# A minibinder against a Cytophagales four-helix bundle protein

## The starting design

The starting design was a 66-residue minibinder that lay against its target, a four-helix bundle protein from Cytophagales, through its second and third helices. All structures and outcomes here were computed, and none was measured in an assay.

Target sequence: MWDDFEENEEEDESEFDPKAHRDQIYAHPLMKKANEIVSLTHALVGSLDEARKELYGGMMMEDAMIMSAKFAGAEGVNDYIHKMENATIMKVHARHLNSMTYQLAMEETHAEEHLNLLREAIEEFKILFVAWVKGFDSQDRYDDGWGLFV

Starting binder sequence: SEKIKEEAKKEFEKLANKILNDDDDDDEDDEELLEDAMYYFAVYFGYNDDDDSAFSLMLKVLQKFS

Modelled complex:
């Protein structure tokens, strides 16, 4: 079932250029912002005490890394429904990462200036995300049978 | 796309191991290697977001550049 929609992307190997695909994805403003968020999150997590690293660090790093990974996943599929599924996962993790900056503020782990760097990057990501989602072609649909975005 | 997933994993692991085992490379290649590793990690992890081994490997790569 999951394999069926991925099979639609492999039909023309002679035109696929891995380097050109990499350059397109990597150069995209949303990807660049997501990678900036990974770096900012890594800096915050790296400065946490060991107990808070164990409690929050893995979860925060996963949030940040999923944002760039699901962007790449969405760009690797052609249909609107699967693009929106990846985008939804990105949104959920961006929101959770943002809420973690307020948890850290409550626990007084970092100066607000450092937490604001990550919050501002997430806000910039959201702006780019909205523009990116507007570009999806809603007519290109492959119903996967789960009822979402139909 | 299954071929793309497996090629991305292969390339990510290759680049990550090169970065982690590189004692003598200077600044010239390091930024480009990191950019490539992050790309292939993202492509792979977008399909396999529960792969703890790949996640941990990427964290080690980031730590090397911190």
């Amino acid at each position: 079932m999951w394999d069926d929609f991925e099979e639609n992307e492999e039909e023309d190997e002679s035109e696929f250029d891995p380097k050109a695909h990499r350059d397109q994805i990597y150069a995209h403003p949303l990807m660049k912002k997501a990678n900036e968020i990974v770096s900012l999150t890594h800096a915050l997590v790296g400065s946490l005490d060991e107990a808070r690293k164990e409690l929050y660090g893995g979860m925060m790093m996963e949030d940040a890394m999923i944002m760039s990974a699901k962007f790449a996943g969405a760009e690797g599929v052609n249909d609107y429904i699967h693009k929106m599924e990846n985008a939804t996962i990105m949104k959920v993790h961006a929101r959770h990462l943002n809420s973690m900056t307020y948890q850290l503020a409550m626990e007084e782990t970092h100066a607000e200036e450092h937490l604001n760097l990550l919050r501002e990057a997430i806000e910039e990501f959201k702006i780019l995300f909205v523009a990116w989602v507007k570009g999806f072609d809603s007519q290109d649909r492959y119903d996967d049978g789960w009822g979402l975005f139909v | 796309s299954e071929k793309i997933k497996e090629e991305a994993k292969k390339e990510f692991e290759k680049l990550a191991n090169k970065i982690l085992n590189d004692d003598d490379d200077d600044d010239e290649d390091d930024e480009e290697l990191l950019e490539d590793a992050m790309y292939y990690f993202a492509v792979y992890f977008g399909y396999n977001d529960d792969d703890d081994s790949a996640f941990s490997l990427m964290l080690k790569v980031l730590q090397k550049f911190s």

Binder helix 2 ran from target His21, Arg22 and Tyr26 across to Ala69 and Lys70, while helix 3 covered target Val38, His42, Met61 and Met65. Every mutation below was in the binder, and each mutant was compared with the parent sequence, the best design up to that point.

## The contact faces of helices 2 and 3

Tyr39Asp replaced a ring that hydrogen-bonded to target His21 and rested on Arg22 and Ile25. Relative to the parent sequence, it was predicted to disfavor complex formation. No reliable pose emerged, perhaps because a short carboxylate could not cover the same surface.

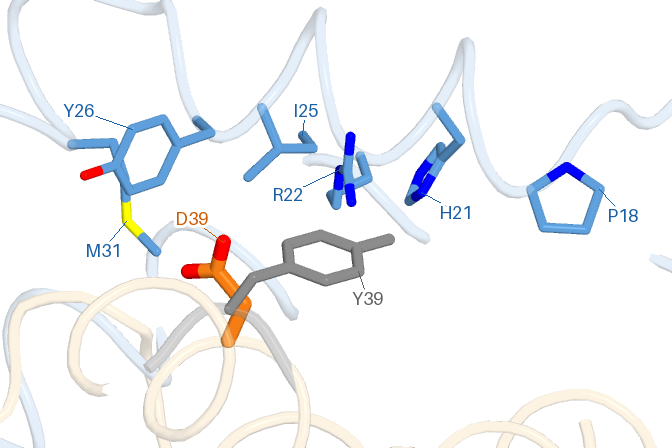
Tyr39Asp laid onto the parent's pose near target His21, Arg22 and Ile25, with the old side chain gray, the new one orange and target residues blue. These views use one predicted model apiece and draw its polar contacts as dashes; the description keeps to bonds found in a majority of the models.

Leu62His changed a helix 3 residue that lay against target Val38 and His42. Its predicted affinity was compromised. The placement of this mutant was also uncertain, and a polar ring may have suited the largely greasy patch less well than leucine.

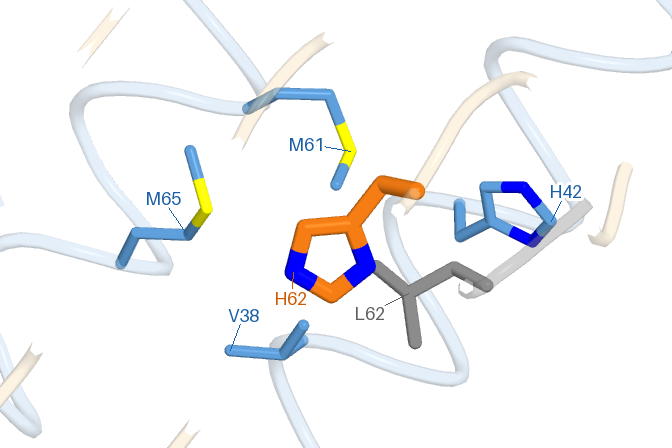
Leu62His beside target Val38, His42, Met61 and Met65.

Ala42Ile enlarged a small side chain that touched target Ser68. In the prediction it was a large improvement, and it became the parent sequence. Ile42 reached target Tyr26, Met31 and Ala69 as well as Ser68, probably filling space that alanine had left empty. The binder shifted, bringing its Tyr39 and Tyr40 onto target Pro18, while its Met38 and Phe45 lost their packing on target Asn35 and Ala69, respectively.

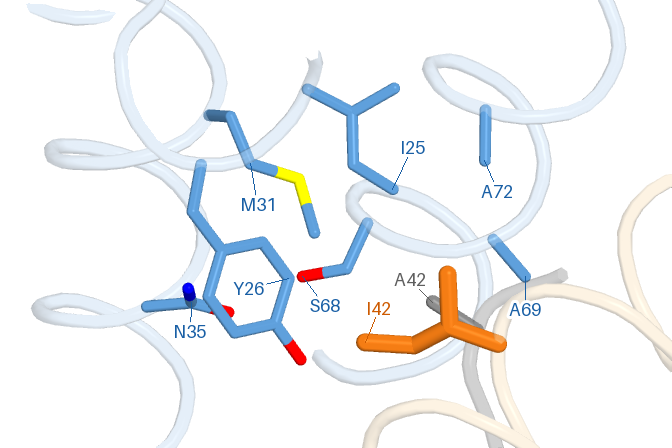
Ala42Ile among target Tyr26, Met31, Ser68 and Ala69.

## Helix 2 between target Arg22 and Lys70

Tyr39Glu + Phe45Tyr + Tyr47Asp altered three aromatic residues. Tyr39 had nestled among target Pro18, His21, Arg22 and Ile25, Phe45 had made a backbone hydrogen bond to target Lys70, and Tyr47 had grazed that lysine. The combination was predicted to strongly disfavor binding. In a shifted pose, Glu39 paired with target Arg22 but sat near the like charge of Asp23, Tyr45 met target Ile66 and Ala69, and Asp47 made little contact. Losing the Tyr39 ring was a plausible cause, as with Tyr39Asp, though this mutant did not isolate it.

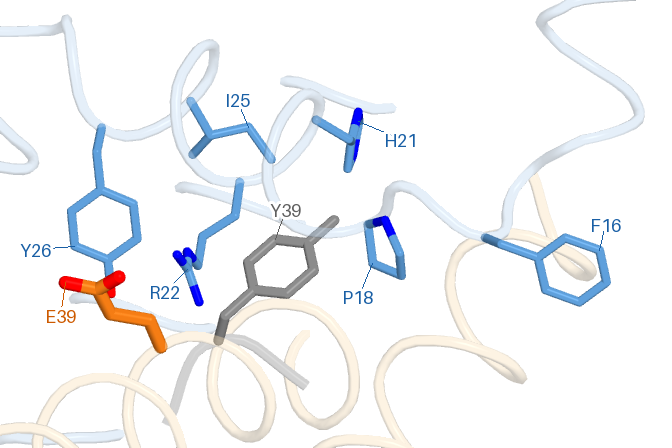
Tyr39Glu near target Pro18, His21, Arg22 and Tyr26.

Glu35Leu removed an acid that, since Ala42Ile, had formed a salt bridge with target Arg22. Modelled affinity fell. Leu35 made only a backbone hydrogen bond to target Tyr26, and binder Tyr39 slipped off target Pro18. The charge pair may have helped hold this end of the helix in place.

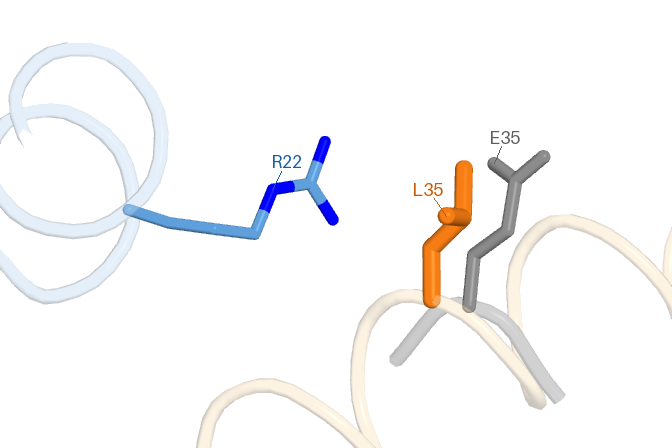
Glu35Leu beside target Arg22.

Glu35Lys reversed the charge of the same Arg22 partner. The computed result was a setback. Lys35 likewise made a backbone hydrogen bond to target Tyr26, and binder Glu32 took up a salt bridge with the arginine, apparently without making up the loss. That leucine also fared worse suggested that the missing acid mattered more than any added repulsion.

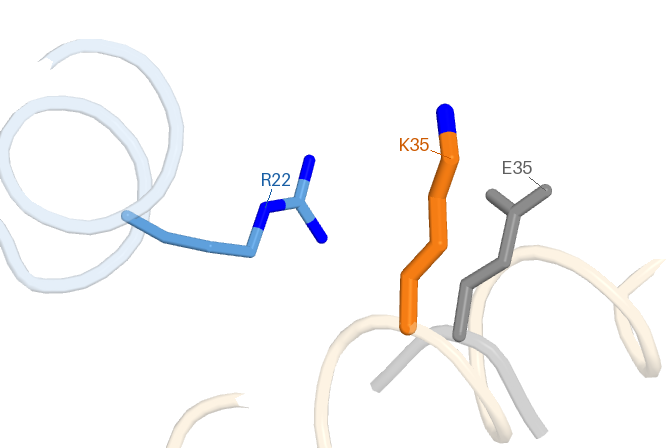
Glu35Lys beside target Arg22.

Glu35Asp + Asp36Glu + Phe45Trp swapped the two acids paired with target Arg22 and enlarged the residue whose backbone bonded to target Lys70. Complex formation was predicted to be about the same. Both acids now only brushed the arginine, while Trp45 spread over target Glu62, Met65, Ile66 and Ala69, and binder Asp49 paired with Lys70. Gains and losses may have cancelled.

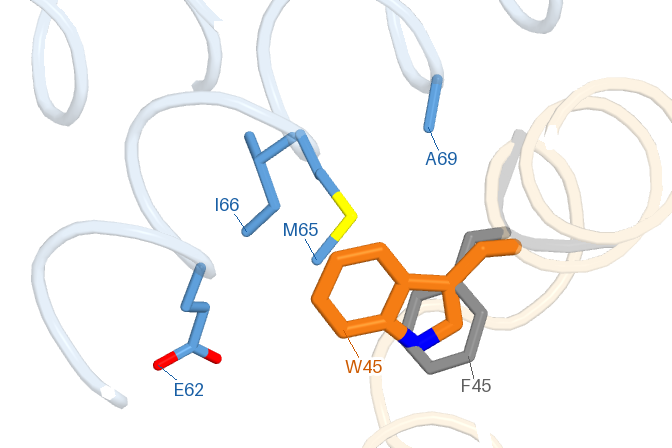
Phe45Trp against target Glu62, Met65, Ile66 and Ala69.

## Helix 1 and the packing of helices 2 and 3

Ile4Val trimmed a helix 1 residue that leaned on target Phe16. Expected affinity was essentially unaltered. Val4 kept that contact and also met target Phe5, so a smaller branched side chain seemed sufficient.

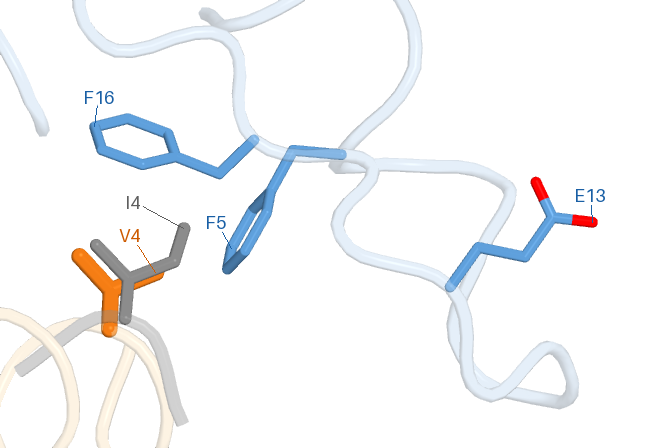
Ile4Val near target Phe5, Glu13 and Phe16.

Gly46Glu + Tyr47Ser + Leu59Asn changed a glycine lying just off target Ala69, Lys70, Gly73 and Asn86, the tyrosine skimming Lys70, and a leucine resting on target Met61. The prediction was a large setback, with no dependable pose. Glutamate may have crowded the close approach of the helices, or asparagine may have spoiled a nonpolar contact, but the effects could not be separated.

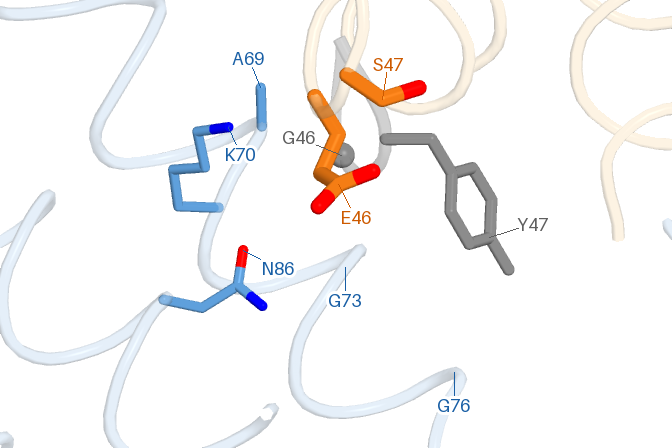
Gly46Glu + Tyr47Ser near target Ala69, Lys70, Gly73 and Asn86.

Ile4Tyr + Ile42Leu + Leu62Asn involved the contact with target Phe16, the isoleucine set among target Tyr26, Met31, Ser68 and Ala69, and a leucine that now touched target Met65 and made a backbone hydrogen bond to His42. Together they were predicted to disfavor the complex strongly. Tyr4 stayed on Phe16, but Leu42 no longer reached Tyr26 or Met31, and Asn62 hardly engaged the target. Either loss of packing could have contributed.

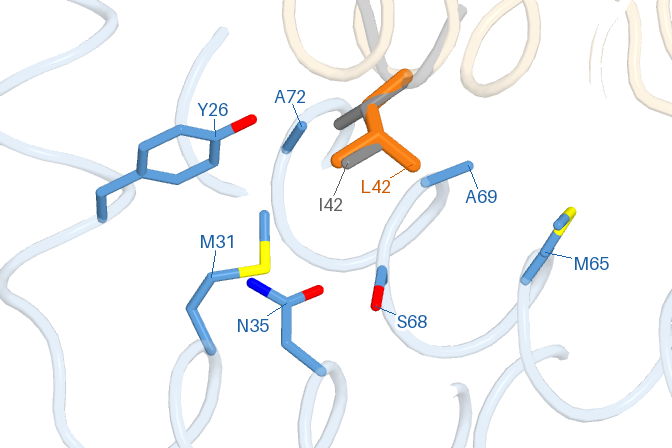
Ile42Leu among target Tyr26, Met31, Ser68 and Ala69.

Leu62Ala, on its own, shortened the side chain resting on target Met65. Predicted affinity was severely compromised. The backbone hydrogen bond to target His42 survived while the methionine contact vanished. Taken with the histidine and asparagine mutants, this pointed to a need for nonpolar bulk here.

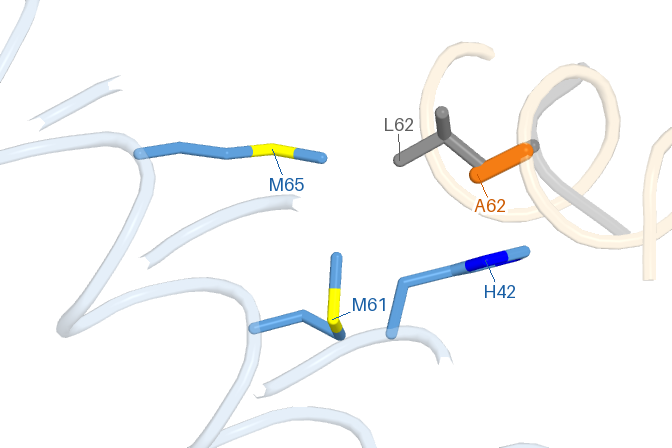
Leu62Ala beside target His42, Met61 and Met65.

Ile19Leu changed a helix 1 residue that had no lasting contact with the target. It came out as a predicted setback. Leu19 had no such contact either, so the interface did not explain the result.

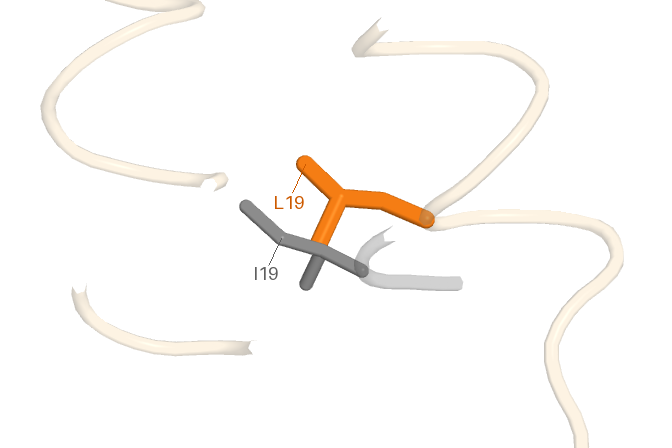
Ile19Leu, with no target residue close enough to be drawn.

## Along helix 2 and the rim of the site

Gly46Ser added a small side chain where the binder had only skirted target Ala69, Lys70, Gly73 and Asn86. It was predicted to favor complex formation strongly and became the parent sequence. Ser46 settled against target Ala72. Serine probably filled a narrow gap without the bulk or charge of glutamate, and may also have steadied the helix relative to glycine.

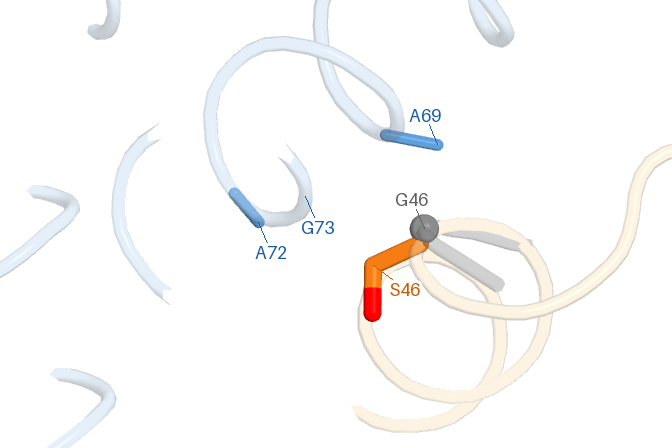
Gly46Ser beside target Ala69, Ala72 and Gly73.

Glu28Asp + Glu35Leu + Asp36Ser changed a loop residue with no stable target contact and removed both acids paired with target Arg22. Computed affinity dropped sharply. Asp28 remained out of contact, Leu35 and Ser36 merely grazed the arginine, and binder Glu32 paired with it instead. Binder Tyr39 lost its hydrogen bond to the backbone of target Pro18, and Ser46 moved from target Ala72 to Ala69. Losing both acids may have loosened the seating of helix 2.

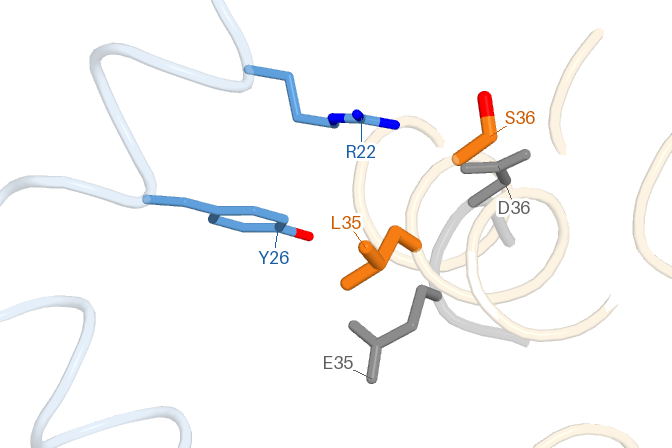
Glu35Leu + Asp36Ser near target Arg22 and Tyr26.

Met38Trp + Phe45Ile + Gln63Asp replaced a methionine in faint contact with target Tyr26 and Val38, the phenylalanine backbone-bonded to target Lys70, and a glutamine with no persistent partner. The prediction was an improvement, and all three were carried forward. Trp38 packed among target Tyr26, Asn35, Val38, Met65 and Ser68 and hydrogen-bonded to Asn35. Ile45 lay on target Ala69, and Asp63 hydrogen-bonded to target His42. Binder Ile42 gave up target Tyr26, and Ser46 left target Ala72. The indole's broad footprint offered a likely explanation, but no mutation was tested alone.

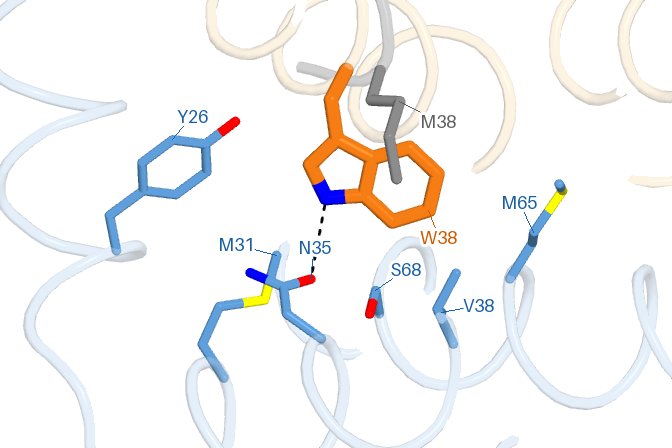
Met38Trp among target Tyr26, Asn35, Val38, Met65 and Ser68.

Leu34Phe + Glu35Leu + Asp36Ser altered a leucine away from the contact surface, a glutamate that now made only a backbone hydrogen bond to target Tyr26, and an aspartate still paired with target Arg22. Predicted complex formation was roughly unaffected. Phe34 made no steady contact, Leu35 kept the backbone bond and packed on Tyr26, and Ser36 gave up the salt bridge. Binder Lys3 also lost its packing on target Glu13. The acids may have mattered less in this parent, where Glu35 had already left the arginine.

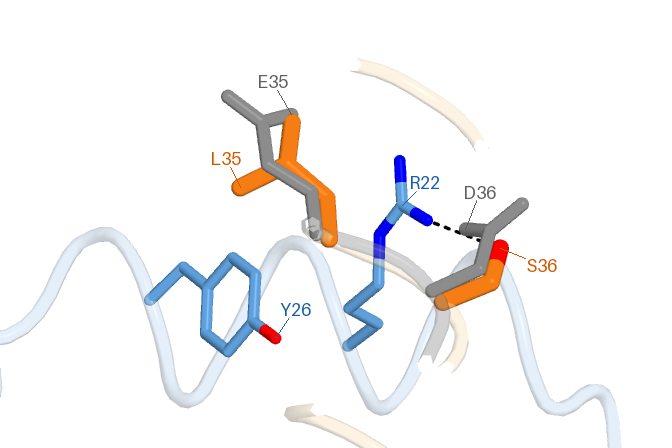
Glu35Leu + Asp36Ser beside target Arg22 and Tyr26.

## The resulting complex

The best design carried Met38Trp + Ala42Ile + Phe45Ile + Gly46Ser + Gln63Asp. Its interface was modelled with confidence, and it was predicted to bind far better than the starting design.

Final binder sequence: SEKIKEEAKKEFEKLANKILNDDDDDDEDDEELLEDAWYYFIVYISYNDDDDSAFSLMLKVLDKFS

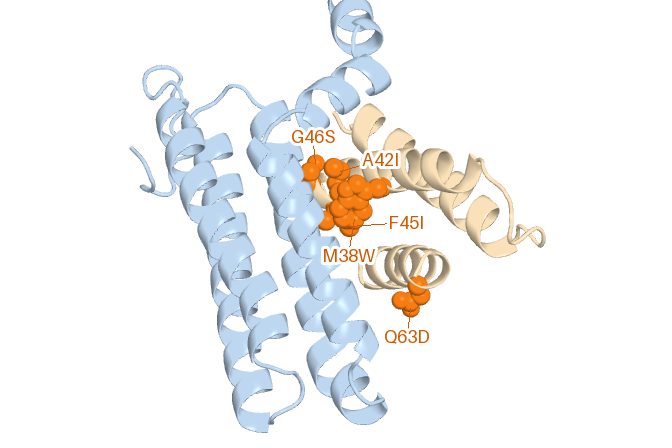
The whole final complex, with the target pale blue, the binder pale orange and side chains that differ from the start as orange spheres.

## What the target wants

The predictions favored a well-filled, mostly nonpolar face on binder helix 2. The clearest gains came from isoleucine at 42, against target Met31, Ser68 and Ala69, and from a small serine at 46, near target Lys70 and Ala72. Tyrosine was preferred at 39, over target Pro18, His21, Arg22 and Ile25. Tryptophan at 38, isoleucine at 45 and aspartate at 63 were supported only as a set.

On binder helix 3, the predictions favored leucine at 62 near target His42, while Phe55, Met58 and Leu59 covered target Met61 and Met65 in the model. Acids at binder positions 35 and 36, facing target Arg22, seemed useful in earlier parents but dispensable in the final one. Binder position 4 tolerated valine as well as isoleucine.

The changes predicted to be worth avoiding were an acid at binder position 39, a small or polar residue at 62 and, for reasons unexplained, leucine at 19. Leucine at 42, glutamate at 46 and asparagine at 59 were also suspect, though each appeared only alongside other mutations.